Researcher: The target is an antitoxin SocA-like Panacea domain-containing protein: METLPSVIQTDYKKLEQVLHYIIHHVGGLPHVGEPVLHKLLYFCDFDYYEMYEEPLTGEQYRKLELGPAPIDFDNTIQSLETQSKIVKLEVHYHGHPQEKFISLDEPDVSLLSARQLEVINETLERLSSMNATQISAFSHQDMPWKATEDKEIIDYELVFYRDPLTSVREYE

The starting design is an 80-residue minibinder: RRLTPRERAARRQRKRSARWIVRNMTPETRAQYDAFIRANGLEEAAELGDVDGPDNDGDPAADILLALFTAWARDKARNR

How does it sit?

Modeller: All structures and binding outcomes here are computed, not measured. The binder's first helix lies against the target's G28–P30 loop and a strand carrying V91 and Y93. Binder N24 and T29 hydrogen-bond to that strand's backbone, while the fourth helix covers target V87, L89 and I102.

Researcher: In the first helix, binder I21 rests on target V91 and I102. Is I21->V beneficial, detrimental or neutral?

Modeller: Detrimental, by prediction. Valine only grazes those residues and target L89, probably because it is a carbon too short. The start remains our template, the best design so far.

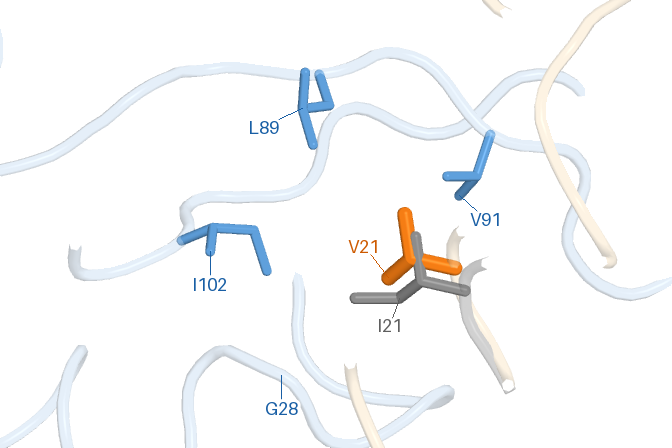
I21->V near target L89, V91 and I102, with the old side chain gray, the new one orange and target residues blue. Here and below, any dashes link polar atoms that lie close in one sampled model; only those that persist from model to model count as bonds in the text.

Researcher: On the same helix, Q13 lies against target L29. Does Q13->R improve, impair or maintain binding?

Modeller: It likely impairs binding severely. No reliable pose emerges, so the cause is uncertain, but a longer, charged side chain may fit poorly beside that leucine.

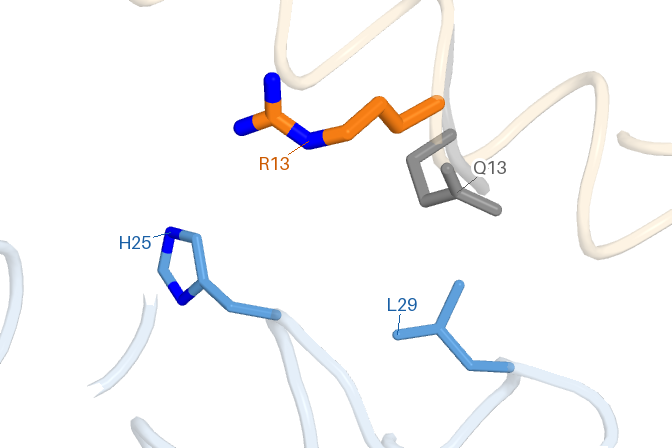
Q13->R overlaid on the earlier pose, with target H25 and L29.

Researcher: Binder W20 spans target P30, V91 and Y93. Is the W20->G variant a poorer binder than the template, or not?

Modeller: It is predicted to be far poorer, with no convincing placement. Glycine removes a broad hydrophobic surface and may also loosen the first helix.

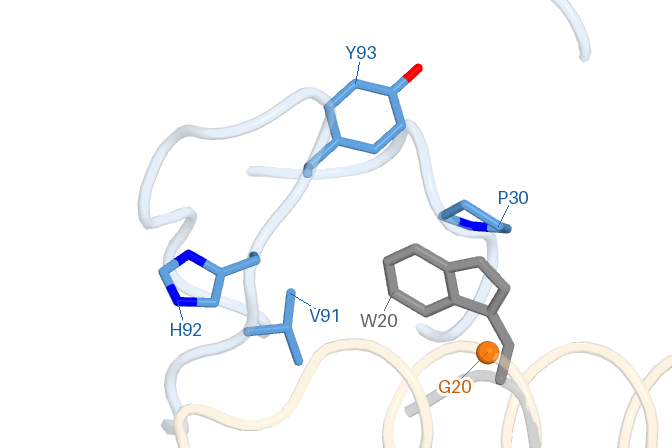
W20->G overlaid on the earlier pose, with target P30, V91, H92 and Y93.

Researcher: In the fourth helix, K76 leans on target V87 and L89. True or false: K76->G boosts affinity.

Modeller: False; predicted affinity drops sharply, and the pose becomes uncertain. Lysine's long carbon chain probably covers those hydrophobic residues and supports the helix, as glycine cannot.

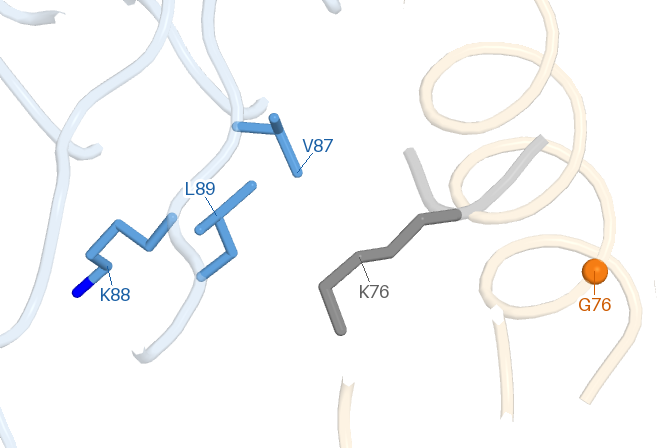
K76->G overlaid on the earlier pose, with target V87, K88 and L89.

Researcher: Back in the first helix, S17 touches target G28 and hydrogen-bonds to its backbone. What would you expect from S17->H?

Modeller: Expect roughly unchanged binding, so the template stays. Histidine meets target G28 and L29 without the hydrogen bond. Binder I21 gains contact with target L89, while binder Q13 loses target L29. These changes may cancel out.

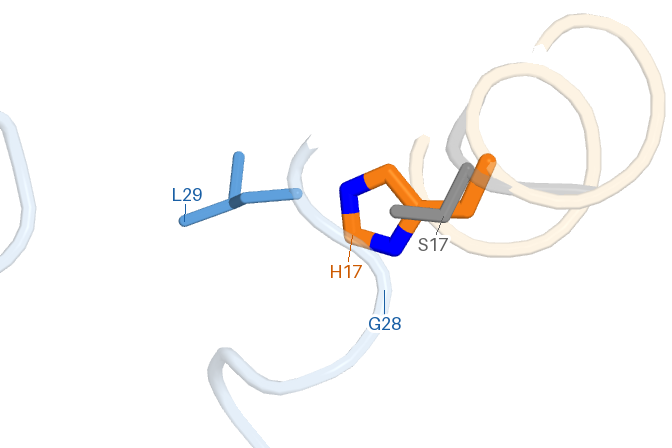
S17->H beside target G28 and L29.

Researcher: W72, in the fourth helix, sits against target L89. Is W72->Y harmful or helpful to the complex?

Modeller: Helpful in the predictions, and this variant becomes the template. Tyrosine still meets L89, and binder A77 now contacts target V87. The smaller ring may let the helix settle more snugly.

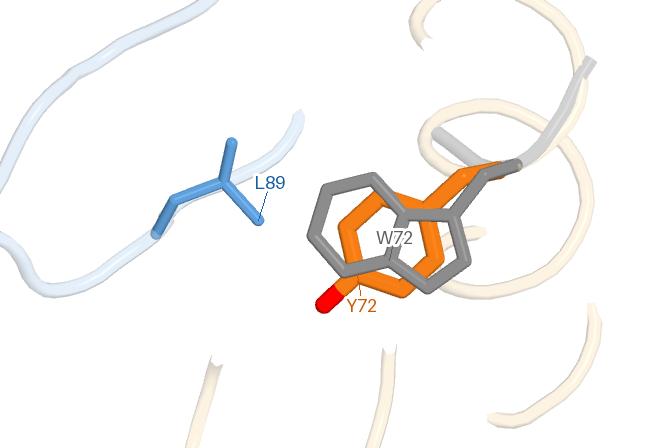
W72->Y beside target L89.

Researcher: This template still has S17, with its hydrogen bond to target G28. Would you label S17->N beneficial, detrimental or neutral?

Modeller: Beneficial, as modelled, so N17 joins Y72 in the template. Asparagine rests on G28 without that hydrogen bond, and binder R74 loses its salt bridge to target D105. The contacts don't explain the gain.

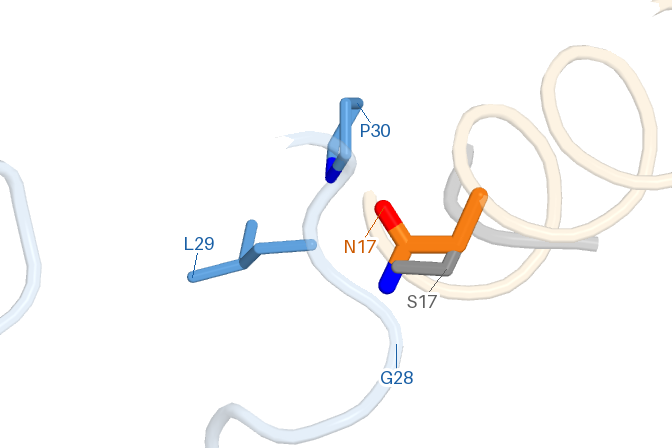
S17->N beside target G28, L29 and P30.

Researcher: The binder's terminal R80 touches target E81 and forms a salt bridge with it. Does R80->Q improve, impair or maintain binding?

Modeller: It likely maintains it, and the swap is not kept. Neutral glutamine only brushes E81, suggesting that a charge pair at the chain's end adds little.

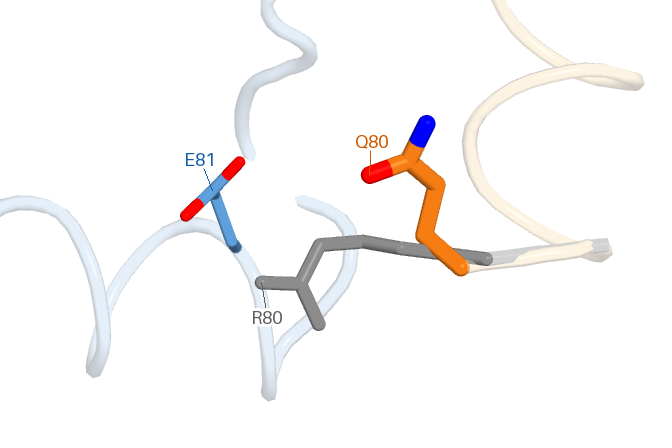
R80->Q beside target E81.

Researcher: M25, in the loop after the first helix, only skims target E90 and V91. Is the M25->H variant a poorer binder than the template, or not?

Modeller: Much poorer, by prediction, with no dependable pose. Such light contacts don't account for that. Methionine might support the binder loop that lines up with the target strand.

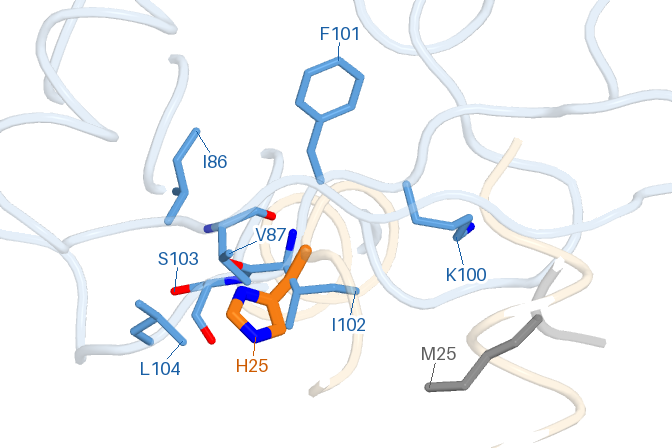
M25->H overlaid on the earlier pose, with target residues including V87, I102 and L104.

Researcher: In the fourth helix, A73 lightly touches target V87 and L104. True or false: A73->W raises affinity.

Modeller: False; computed affinity falls steeply, and the binder finds no clear placement. There is probably too little room here for tryptophan's rings.

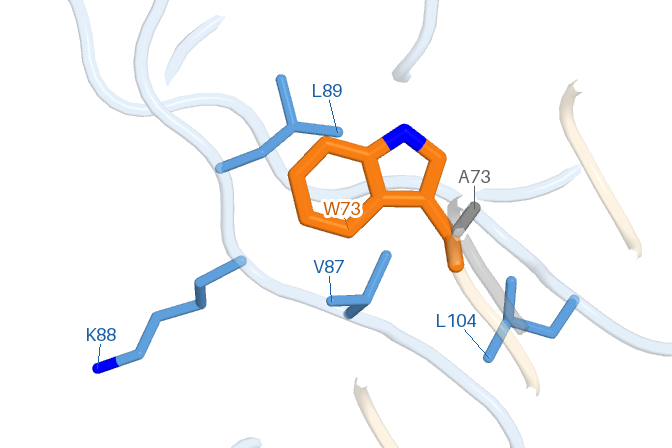
A73->W with target V87, K88, L89 and L104.

Researcher: A62, earlier in that helix, has no lasting target contact. What would you expect from A62->G?

Modeller: Expect about the same binding, so alanine stays. Glycine makes no steady contact either. Binder R74 settles against target L104 and regains the salt bridge to target D105, with no evident net benefit.

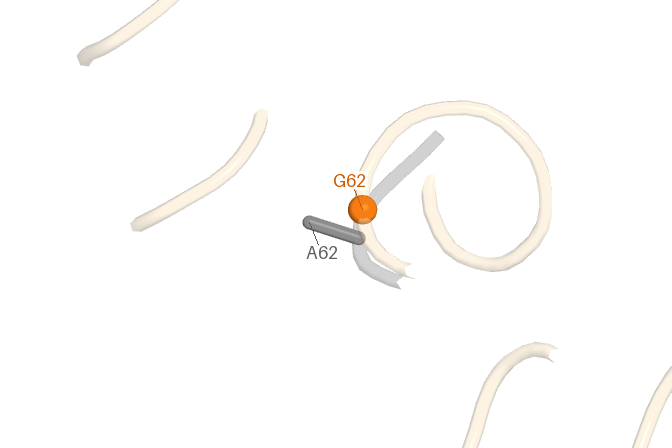
A62->G, with no target residue close enough to draw.

Researcher: This round returns to binder A73 and its faint contact with target V87 and L104. Is A73->L harmful or helpful?

Modeller: It is predicted to be very harmful. The binder shifts, leaving leucine just grazing target L89. Binder F69 loses target L89 and I102, and binder T29 loses its hydrogen bond to target E90. New contacts from binder T29 to target L89 and binder T70 to target V87 apparently don't compensate. The added bulk probably pushes the helix out of place.

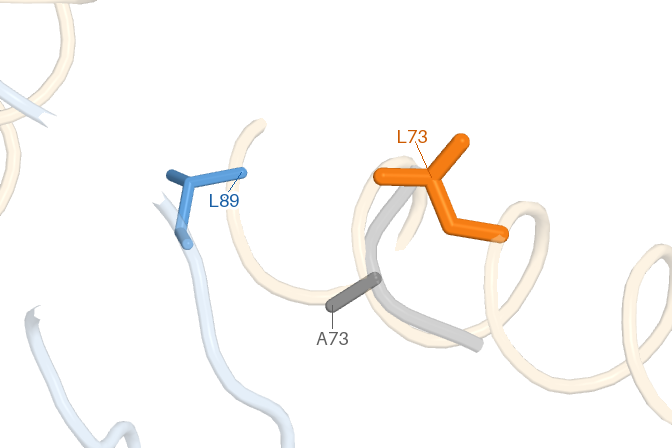
A73->L near target L89, with the old binder overlaid on the new pose.

Researcher: In the second helix, T29 hydrogen-bonds to the backbone of target E90. Does T29->D improve, impair or maintain binding?

Modeller: It likely impairs it. Aspartate keeps a hydrogen bond there, and both it and binder I21 gain contact with target L89. Placing a negative charge beside a glutamate and a hydrophobic leucine may cost more than those contacts return.

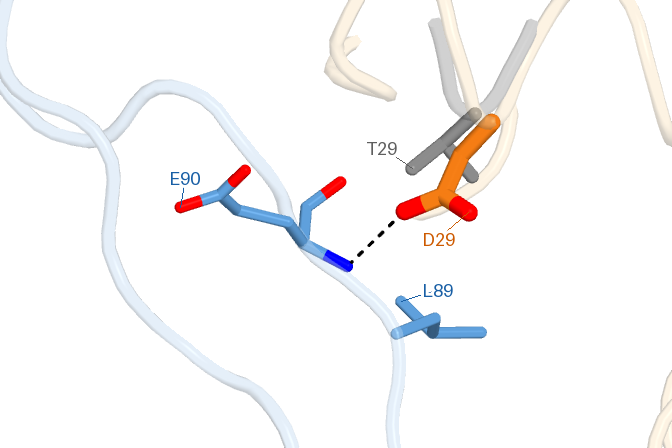
T29->D beside target L89 and E90.

Researcher: Binder K76 still lies across target V87 and L89. Is the K76->Y variant a poorer binder than the template, or not?

Modeller: Poorer, as modelled. Tyrosine covers the same pair, binder Y72 firms up its contact with L89, and binder R80 gains a hydrogen bond to the backbone of target E81. The contacts leave the loss unexplained, though a flexible chain may fit better than a rigid ring.

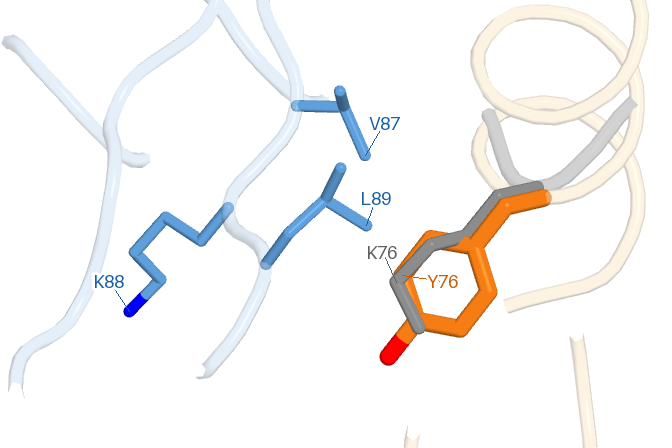
K76->Y beside target V87, K88 and L89.

Researcher: Binder A73 remains just within reach of target V87 and L104. Is A73->I beneficial, detrimental or neutral?

Modeller: Strongly detrimental, by prediction. The pose moves, and isoleucine has no stable target contact. The binder trades the same F69, T29 and T70 contacts as with leucine, and its R74 now meets target S84. All three larger replacements point to a tight space at position 73.

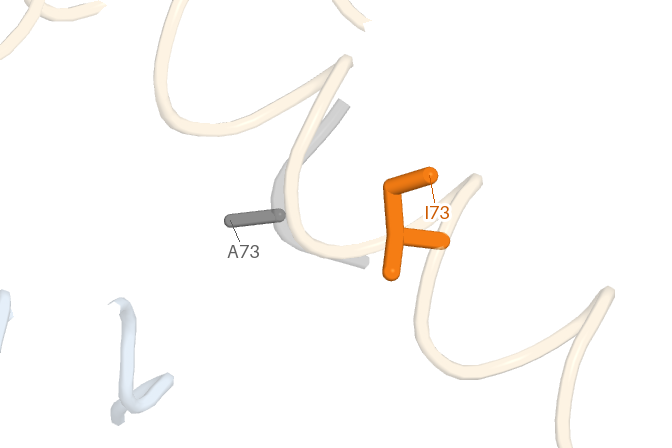
A73->I with the old binder overlaid on the new pose and no target residue close enough to draw.

Researcher: Which design comes out best overall?

Modeller: The one carrying W72->Y and S17->N, predicted to bind far better than the start: RRLTPRERAARRQRKRNARWIVRNMTPETRAQYDAFIRANGLEEAAELGDVDGPDNDGDPAADILLALFTAYARDKARNR

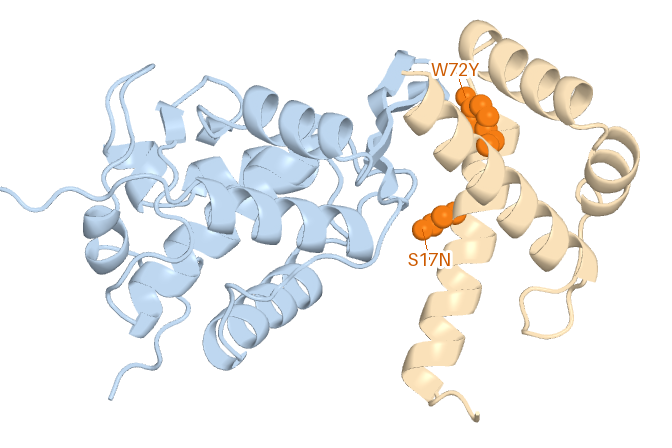
The final complex, with the target pale blue, the binder pale orange and the changed side chains, N17 and Y72, as orange spheres.

Researcher: What does this target want from a binder?

Modeller: The predictions favor hydrophobic cover over its strands, with hydrogen bonds along their backbone. Binder W20 supplies a large ring for target P30, V91 and Y93, and binder F69 covers target L89 and I102. Binder K76 lays a flexible chain over target V87 and L89, with its neighbor A77 also on V87. The target's backbone at H92, E90 and L104 is held by binder N24, T26, T29 and R74, though of these only T29 is varied.

On the binder, the predictions also favor glutamine over arginine at 13, asparagine over serine at 17, isoleucine over valine at 21, methionine over histidine at 25, and tyrosine over tryptophan at 72. The salt bridges from R74 and R80 appear to matter little. For predicted binding, avoid glycine at 20 or 76, tyrosine at 76, aspartate at 29, and bulky side chains at 73, where alanine's small size seems to let the surrounding interface fit.